Scientist: The target is the holo-[acyl-carrier-protein] synthase of Enterococcus faecalis, perhaps one domain of it, and the binder is a 66-residue minibinder.
Target sequence: MIKGIGIDAVELSRIKPIVEKQGSFIQRVLTPNELTLFEKLSTKRQIEFLAGRFACKEAFSKAWGTGIGKVGLQDIEVLTEKTGAPYVANSPHNGKVFVSITHTETMAIAQIVLESE
Starting binder: DDDDEDEEEILAVIEFIDRIQTLLKRGNFDEALKILRAQLRQTDNPIVKKMLRNLIRIVERLRKEQ

Predicted complex (target, then binder):
Amino acid sequence: MIKGIGIDAVELSRIKPIVEKQGSFIQRVLTPNELTLFEKLSTKRQIEFLAGRFACKEAFSKAWGTGIGKVGLQDIEVLTEKTGAPYVANSPHNGKVFVSITHTETMAIAQIVLESE
Amino acid sequence: DDDDEDEEEILAVIEFIDRIQTLLKRGNFDEALKILRAQLRQTDNPIVKKMLRNLIRIVERLRKEQ
Repeated sequence: MIKGIGIDAVELSRIKPIVEKQGSFIQRVLTPNELTLFEKLSTKRQIEFLAGRFACKEAFSKAWGTGIGKVGLQDIEVLTEKTGAPYVANSPHNGKVFVSITHTETMAIAQIVLESE
Repeated sequence: DDDDEDEEEILAVIEFIDRIQTLLKRGNFDEALKILRAQLRQTDNPIVKKMLRNLIRIVERLRKEQ
């Protein structure tokens, strides 16, 4: 069964200045493990990474419940497999979480599907 | 111009998927797949195609696991 679905898109142009100025938003969105991955990337890839993770966490919040802002950005952790594929390592959902993150020249787009326990 | 059309089409697909979410939550996977596949045939946008194909693949997997 499906508990919920969420899709969100984040403009890279909104993220670029945050990364270039090393703003506090980075640490508000990324968990310590995600930050470790982020810090090893070039600036261009950092912009894509942060935009993708933020879009993913927004998409998760949509999938989790209507009108509920109870899921914090730090409560969702999205890491990378050796293949480069994203996966949700930690979340408040006790069932399977399907994640997809796609980038265009201007956007990061994330899809989340929550399978019921 | 091209960016504007892509963004509008991406946003439209997001709204479309939200609309079929009720079918998916009720377990009406066959009907949802029929609708998703019809939409996939109607778009030429490769980003939208990727979004739809990914969702179709997930729904097909979950249907098989029932």
How does the starting design sit?

Colleague: Helices 1 and 3 of the binder lie across the target's strands. From helix 1, Ile10, Ile14, Ile17 and Leu24 cover target Ile109, Ile7, Ile2 and Ile5, while Glu7 sits near target Glu11, like charge facing like. From helix 3, Lys50 hydrogen-bonds to Thr102, Asn54 to Gln111, and Ile58 and Leu62 rest on Phe98. Helix 2 adds only Phe29, against Ile2. Everything here, poses and verdicts alike, is a structure prediction model's reading of the interface, not a lab measurement.

Scientist: The first step is E7D/N54D, one change on helix 1 and one on helix 3. How does it fare?

Colleague: It is predicted to bind better than the start, so both changes are carried forward. Glu7 had only Met107 and an unfavorable neighbor in Glu11; Asp7 keeps Met107 and hydrogen-bonds to Thr106. Asn54 trades its bond to Gln111 for one from Asp54 to Ser100. Perhaps the shorter acid eases the repulsion at Glu11, but the pair can't be separated.

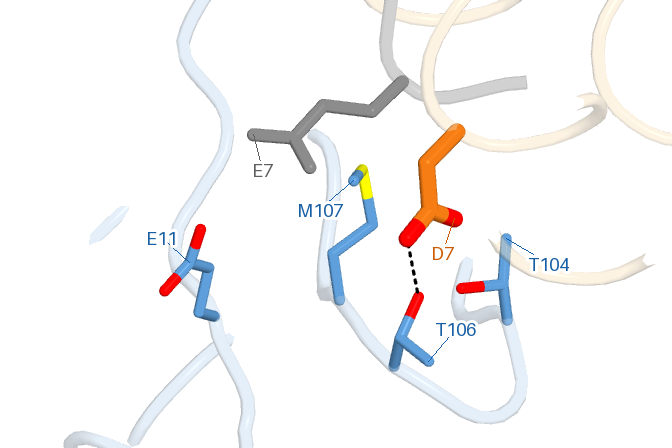
E7D in close-up, old side chain gray, new one orange, with target residues Glu11, Thr104, Thr106 and Met107 in blue. Dashes in these pictures mark polar contacts in a single prediction; only those that persist from model to model count as bonds in the text.

Scientist: Next, F29I/E65R, on helix 2 and near the end of helix 3.

Colleague: This comes out ahead in the prediction and becomes the running best. Glu65 paired with target Lys96 but also sat near the acid Glu115. Arg65 forms a salt bridge with Glu115 instead, a charge match that may explain the gain. Ile29 only grazes Ile2, where Phe29 had lain against it, so that change offers no visible benefit.

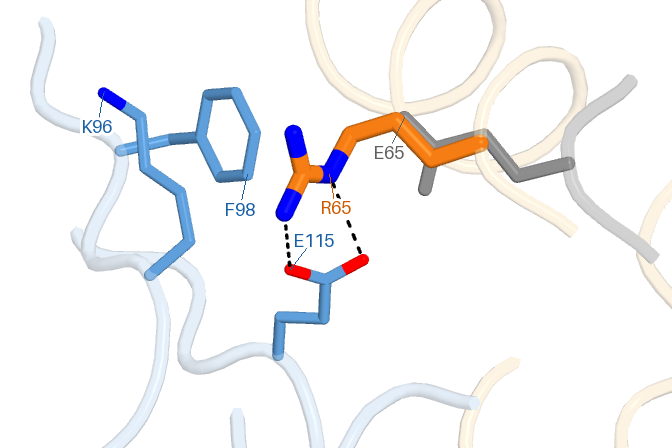
E65R in close-up, with target residues Lys96, Phe98 and Glu115.

Scientist: Then I17M/Q66D, in the middle of helix 1 and at the C-terminus.

Colleague: It is predicted to be strongly damaging, so the running best stays. Met17 still covers Ile7 and even reaches Ile5, while Asp66 loses the faint contact Gln66 had with Met1. Arg65 also stops resting on Glu115, though their salt bridge isn't reported lost. These contacts don't account for so large a drop.

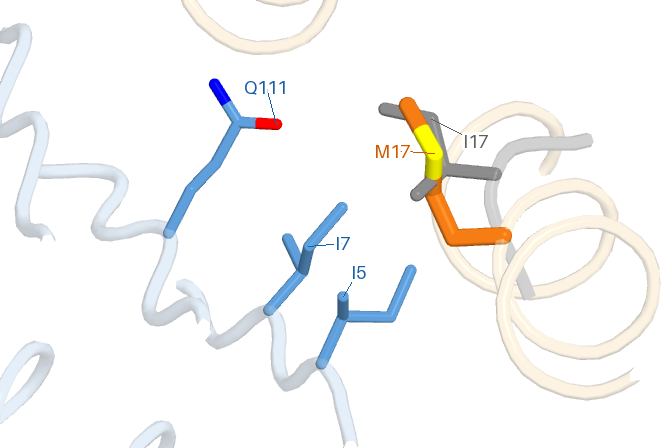
I17M in close-up, with target residues Ile5, Ile7 and Gln111.

Scientist: What about Q21Y/L24Y, two tyrosines toward the end of helix 1?

Colleague: Far worse binding is predicted, and neither change is kept. Tyr21 holds on to Ile5 and bonds to the backbone of Lys3, but Tyr24 has no lasting contact where Leu24 covered Ile2 and Ile5. A likely reason is that the bulkier, more polar ring doesn't fit the greasy spot Leu24 filled.

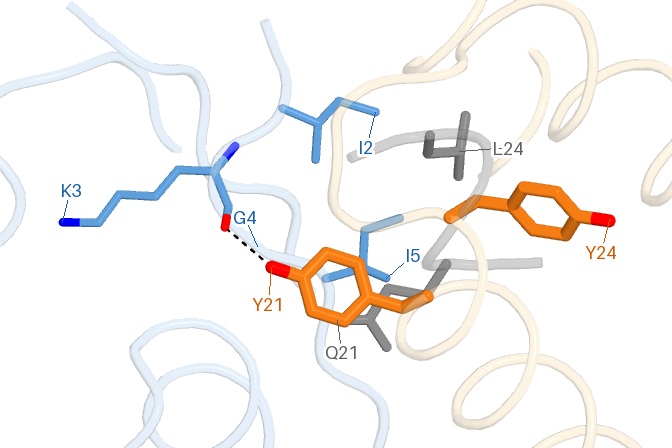
Q21Y and L24Y in close-up, with target residues Ile2, Lys3, Gly4 and Ile5.

Scientist: Now four at once: L24M/K25H on helix 1 and I47L/I58L on helix 3.

Colleague: The set falls far behind the running best and is dropped. Met24 loses Ile2, and Leu47 makes weaker contact around Thr102 and Thr104 than Ile47 did. His25 gains a bond to the backbone of Lys3, and Leu58 covers the same Phe98 and Val113 as before. Meanwhile the unchanged Lys50 and Asp54 lose their hydrogen bonds to Thr102 and Ser100, which suggests helix 3 has shifted. No single change can be blamed.

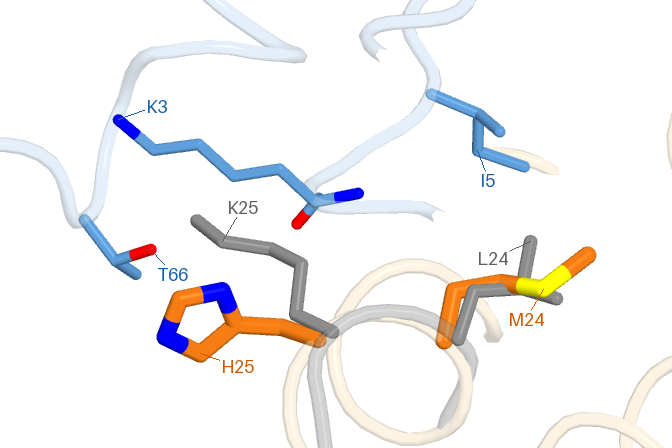
K25H and L24M in close-up, the old binder laid onto the new pose, with target residues Lys3, Ile5 and Thr66.

Scientist: The next step is I29Y/D54Q, on helices 2 and 3.

Colleague: It is predicted to bind worse, a plain loss but not a collapse, and the running best holds. Tyr29 gains contact with Ile2, including a bond to its backbone. Gln54 keeps the hydrogen bond to Ser100 but not the close packing of Asp54, and Met51 loses its backbone bond to Gln111. The losses gather on helix 3, yet this step alone can't assign them.

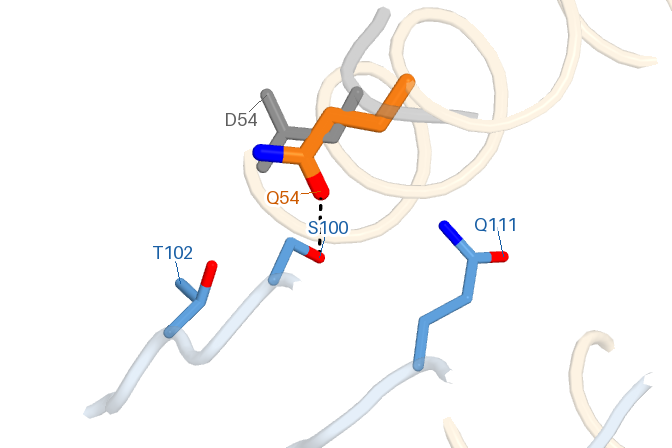
D54Q in close-up, with target residues Ser100, Thr102 and Gln111.

Scientist: And D18A/M51K/L55I/I58V, one on helix 1 and three on helix 3?

Colleague: Strongly deleterious, by the prediction: the model can no longer place the binder with any confidence, so there are no new contacts to read. The running best is unchanged. Before, Met51 lay on Ile109 and Ile58 on Phe98 and Val113. Putting a charged lysine beside Ile109 is one plausible culprit among four changes.

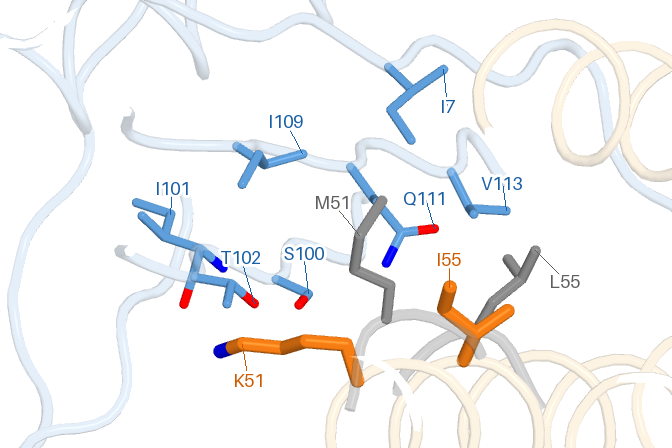
M51K and L55I in close-up, the variant laid onto the earlier design's pose, with target residues Ile7, Ser100, Ile101, Thr102, Ile109, Gln111 and Val113.

Scientist: A single change now, L62I on helix 3.

Colleague: It is predicted to be beneficial, and Ile62 joins the running best. Leu62 and Ile62 touch the same target residues, Ile2, Phe98 and Glu115. The two side chains are equally greasy and differ only in where they branch, so the contact list doesn't say why one is preferred. Since nothing else changes, though, the gain belongs to this residue.

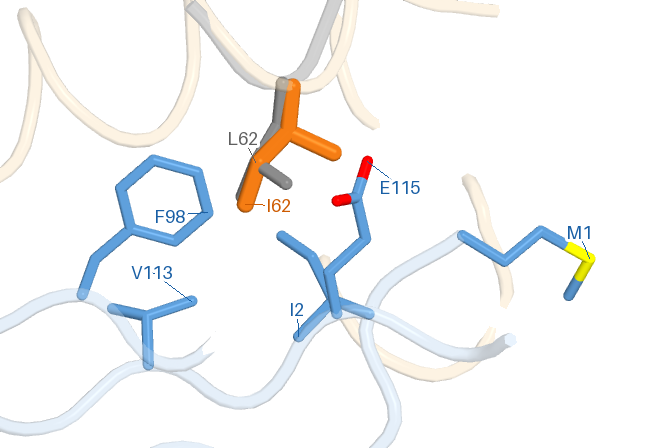
L62I in close-up, with target residues Met1, Ile2, Phe98, Val113 and Glu115.

Scientist: Next is D18E/I47Q/K50Y/I62M, one on helix 1 and three on helix 3.

Colleague: This lands far behind in the prediction, and none of it is kept. There are gains: Glu18 pairs with the target's Lys62, and Gln47 bonds to the backbone of His103. But Tyr50 lacks the hydrogen bond Lys50 made to Thr102, and Met62 no longer reaches Phe98. Those losses may outweigh the gains, though four changes together leave the cause open.

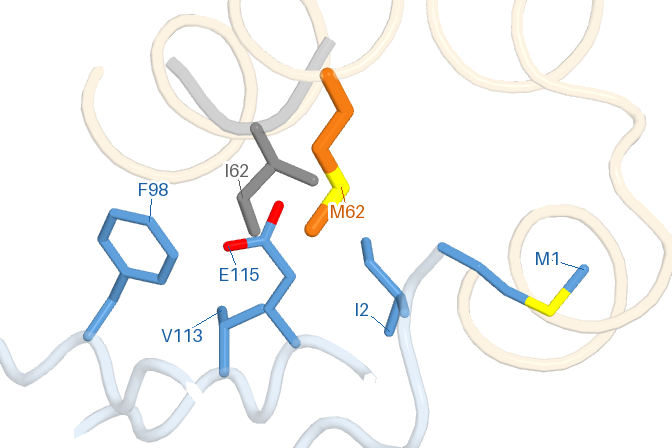
I62M in close-up, with target residues Met1, Ile2, Phe98, Val113 and Glu115.

Scientist: I29Y returns, this time alone.

Colleague: On its own it is predicted to be neutral, so Ile29 stays. Tyr29 again lies on Ile2 and bonds to its backbone, where Ile29 has only a glancing touch, yet the extra contact buys nothing. That points to D54Q as the likelier source of the earlier loss with this tyrosine, although the running best has gained Ile62 since.

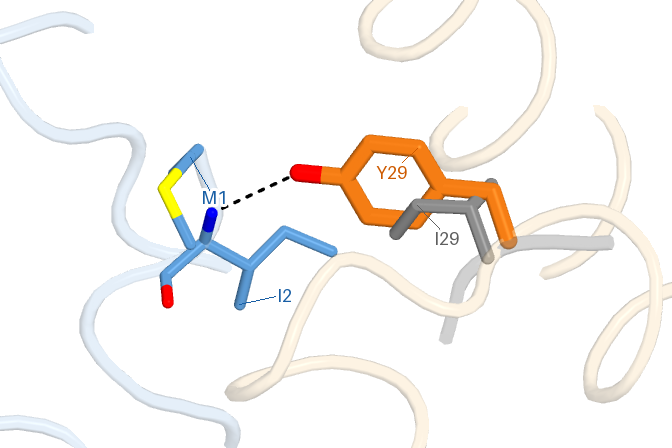
I29Y in close-up, with target residues Met1 and Ile2.

Scientist: Then I10V/L24A on helix 1 with K50I/L55Q on helix 3.

Colleague: Predicted to be heavily damaging, so the running best stands. Val10 still covers Ile109 and adds Met107, and Ala24 keeps Ile2 but gives up Ile5. Ile50 can't make the hydrogen bond that Lys50 gives Thr102. That lost polar contact is a reasonable suspect, not a proven one.

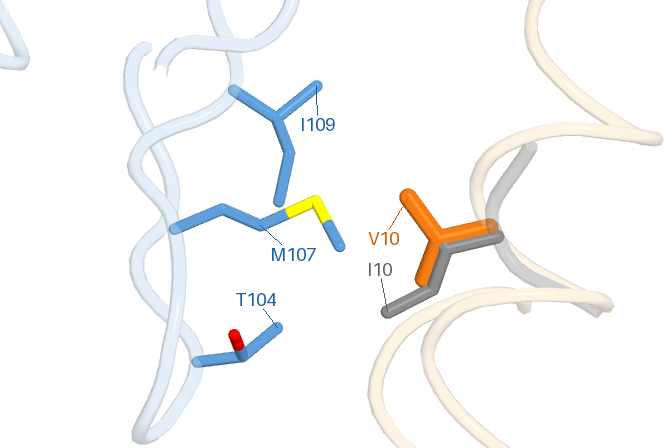
I10V in close-up, with target residues Thr104, Met107 and Ile109.

Scientist: What of K50Q/M51F/D54T/I58L, all on helix 3?

Colleague: The prediction puts it far behind, and all four are dropped. Phe51 spreads over Ile7, Thr102, Ile109 and Gln111, but Met51's backbone bond to Gln111 goes. Gln50 and Thr54 merely brush the target, without the hydrogen bonds Lys50 and Asp54 made to Thr102 and Ser100. More greasy contact seems not to repay the lost polar ones.

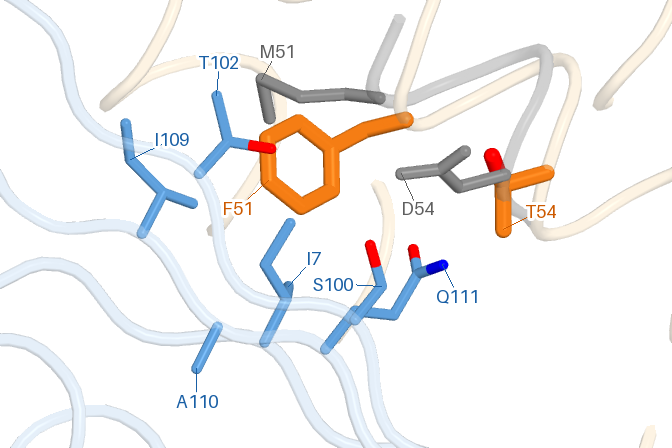
M51F and D54T in close-up, with target residues Ile7, Ser100, Thr102, Ile109, Ala110 and Gln111.

Scientist: Now K25L alone, near the end of helix 1.

Colleague: It is predicted to be tolerated, with no real difference, so Lys25 remains. Lys25 rests on Gly4, while Leu25 covers Ile2, Lys3 and Gly4. The added greasy contact brings no predicted gain, and the contacts don't show what offsets it.

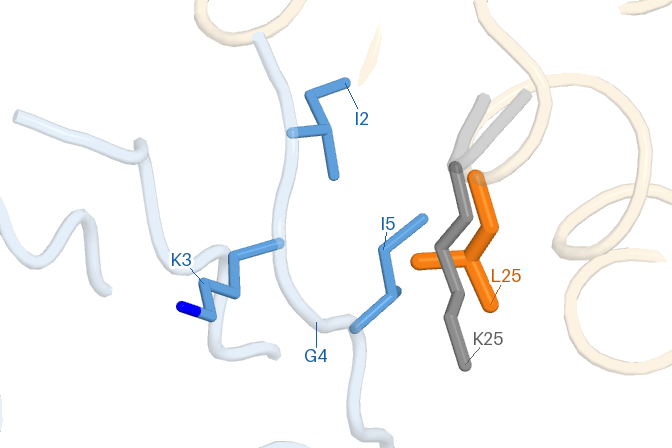
K25L in close-up, with target residues Ile2, Lys3, Gly4 and Ile5.

Scientist: The next step is D7R/D18K/L24A on helix 1 plus L55A on helix 3.

Colleague: This one is predicted to be advantageous, and all four changes enter the running best. Asp7 bonded to Thr106; Arg7 instead forms a salt bridge with the acid Glu11 and still covers Met107. Lys18 lies on Ile7, which Asp18 only skimmed. Ala24 and Ala55 touch little. The opposite charges at Glu11 are an appealing explanation, but the four came together.

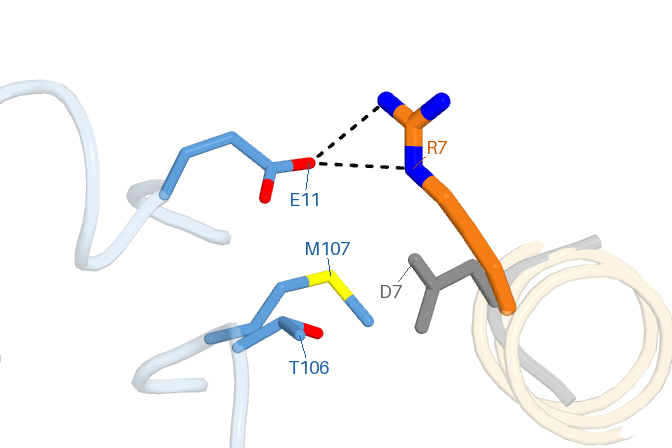
D7R in close-up, with target residues Glu11, Thr106 and Met107.

Scientist: K25L comes back, now paired with I47S on helix 3.

Colleague: The pair is predicted to bind worse, and neither is kept. In the new running best, Lys25 bonds to the backbone of Lys3 and covers Ile2 and Ile5; Leu25 loses that bond and Ile5. Ser47, small and polar, only skims Thr104, where Ile47 lay snugly. K25L was neutral alone, which throws suspicion on I47S, but Lys25 has more to lose here than it did then.

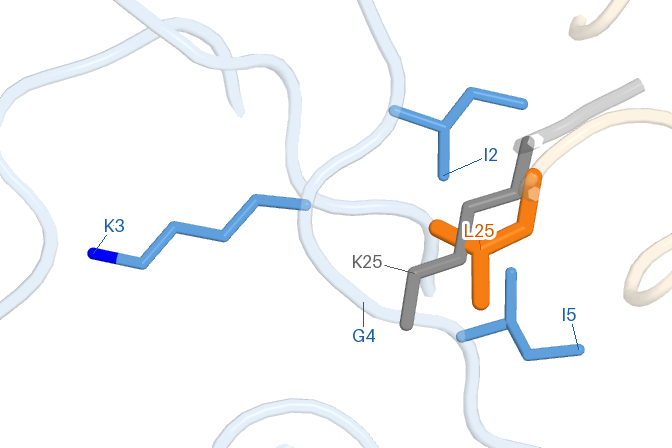
K25L in close-up, with target residues Ile2, Lys3, Gly4 and Ile5.

Scientist: Then D6E/Q21L, both on helix 1.

Colleague: It comes out ahead in the prediction, so Glu6 and Leu21 are carried forward. Glu6 has a slight touch on Thr104, where Asp6 had nothing steady. Gln21 and Leu21 both lie on Ile5, and a nonpolar side chain probably suits that neighbor better. The two changes aren't tested apart.

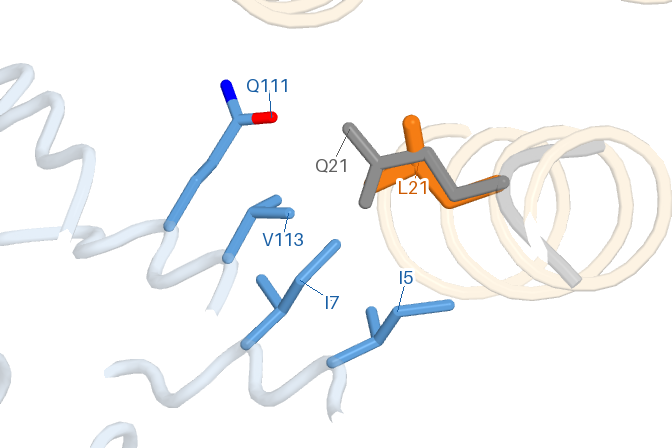
Q21L in close-up, with target residues Ile5, Ile7, Gln111 and Val113.

Scientist: R7E/I14F, also on helix 1?

Colleague: Much worse binding is predicted, and the running best is kept. Glu7 gives up Arg7's salt bridge and puts like charge beside Glu11 again. Phe14 still covers Ile7 and Ile109 and adds Asp8, but the unchanged Ile10 loses Ile109. Repulsion at Glu11 and the bulk of Phe14 could each contribute.

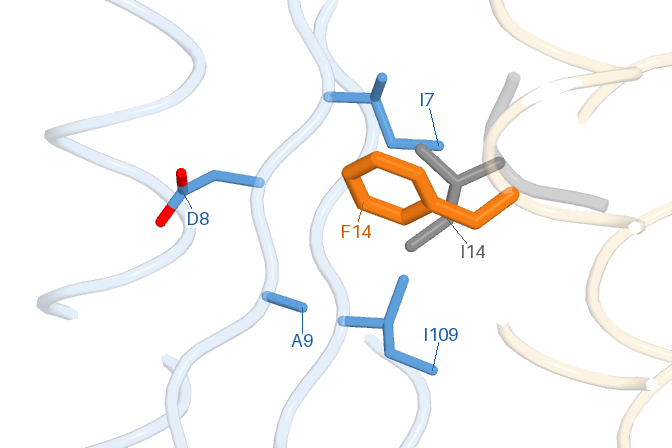
I14F in close-up, with target residues Ile7, Asp8, Ala9 and Ile109.

Scientist: And R7M/A24P, on the same helix?

Colleague: Predicted to be severely damaging, so neither change is adopted. Met7 lies on Met107 but, being uncharged, can't pair with Glu11. Pro24 has no steady contact, and Lys25 beside it loses Ile5. Proline tends to disrupt helices, so it may do much of the harm, but the lost salt bridge can't be excluded.

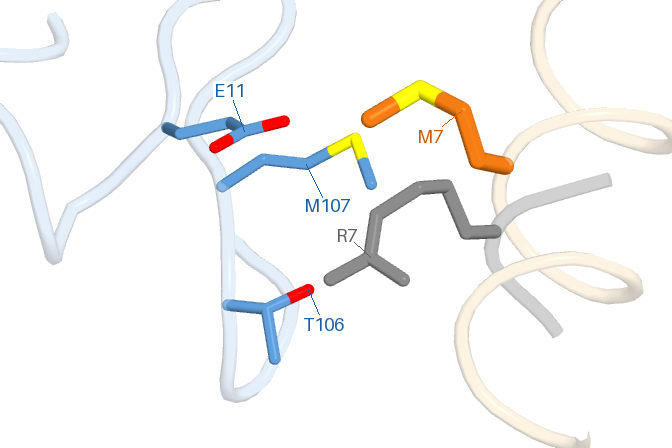
R7M in close-up, with target residues Glu11, Thr106 and Met107.

Scientist: Next, K50M/A55G on helix 3.

Colleague: Strongly damaging again, by the prediction: the model loses any sure placement of the binder, and the running best stands. Lys50 had bonded to Thr102 and to the backbone of Ile101, which methionine's side chain can't replace with a charge of its own. Glycine also tends to loosen helices, so either change could be responsible.

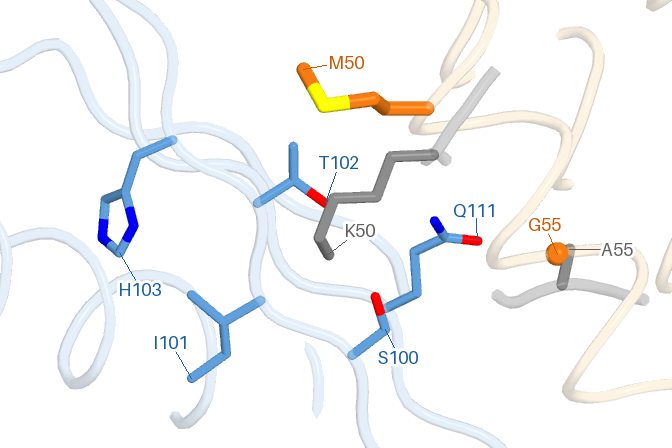
K50M and A55G in close-up, with target residues Ser100, Ile101, Thr102, His103 and Gln111.

Scientist: So which design finishes on top?

Colleague: The one from D6E/Q21L, predicted to be far better than the start.
Final binder: DDDDEEREEILAVIEFIKRILTLAKRGNIDEALKILRAQLRQTDNPIVKKMLRDAIRIVERIRKRQ

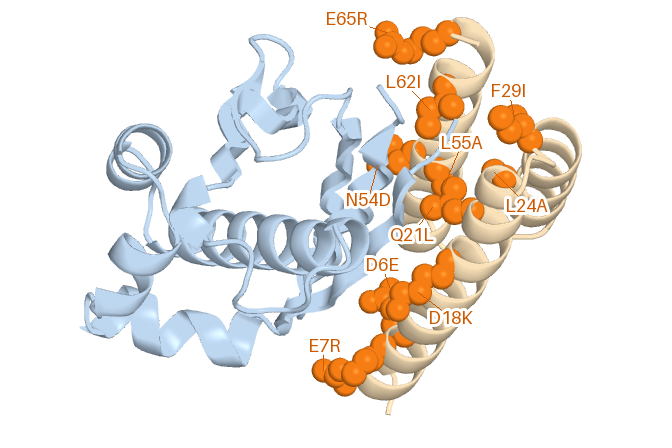
The whole final complex, target pale blue and binder pale orange, with side chains that differ from the start as orange spheres.

Scientist: What, then, does this target want from a binder?

Colleague: The predictions favor a greasy stripe on helix 1, with Ile10, Ile14, Ile17 and Leu21 over Ile5, Ile7, Met107 and Ile109. Every replacement tried at the three isoleucines sat in a losing set, though never alone. On helix 3, Ile47, Met51 and Ile58 look worth keeping on the same terms, and Ile62 over Ile2 and Phe98 is the one gain isolated to a single change.

Charge should answer charge: arginine at 7 for Glu11 and at 65 for Glu115. Lys50 and Asp54 serve the polar strand at Ile101, Thr102 and Ser100; all four substitutes for Lys50 and both for Asp54 came in losing sets. Positions 25 and 29 look more forgiving, since K25L and I29Y were each neutral alone. Position 24 accepts alanine in one winning set, but alanine also appears in a losing one.

What the predictions advise against is acid beside Glu11, proline or glycine within the helices, and giving up helix 3's polar contacts for more greasy surface. Most of these cautions rest on changes made together, so single changes would be the way to firm them up.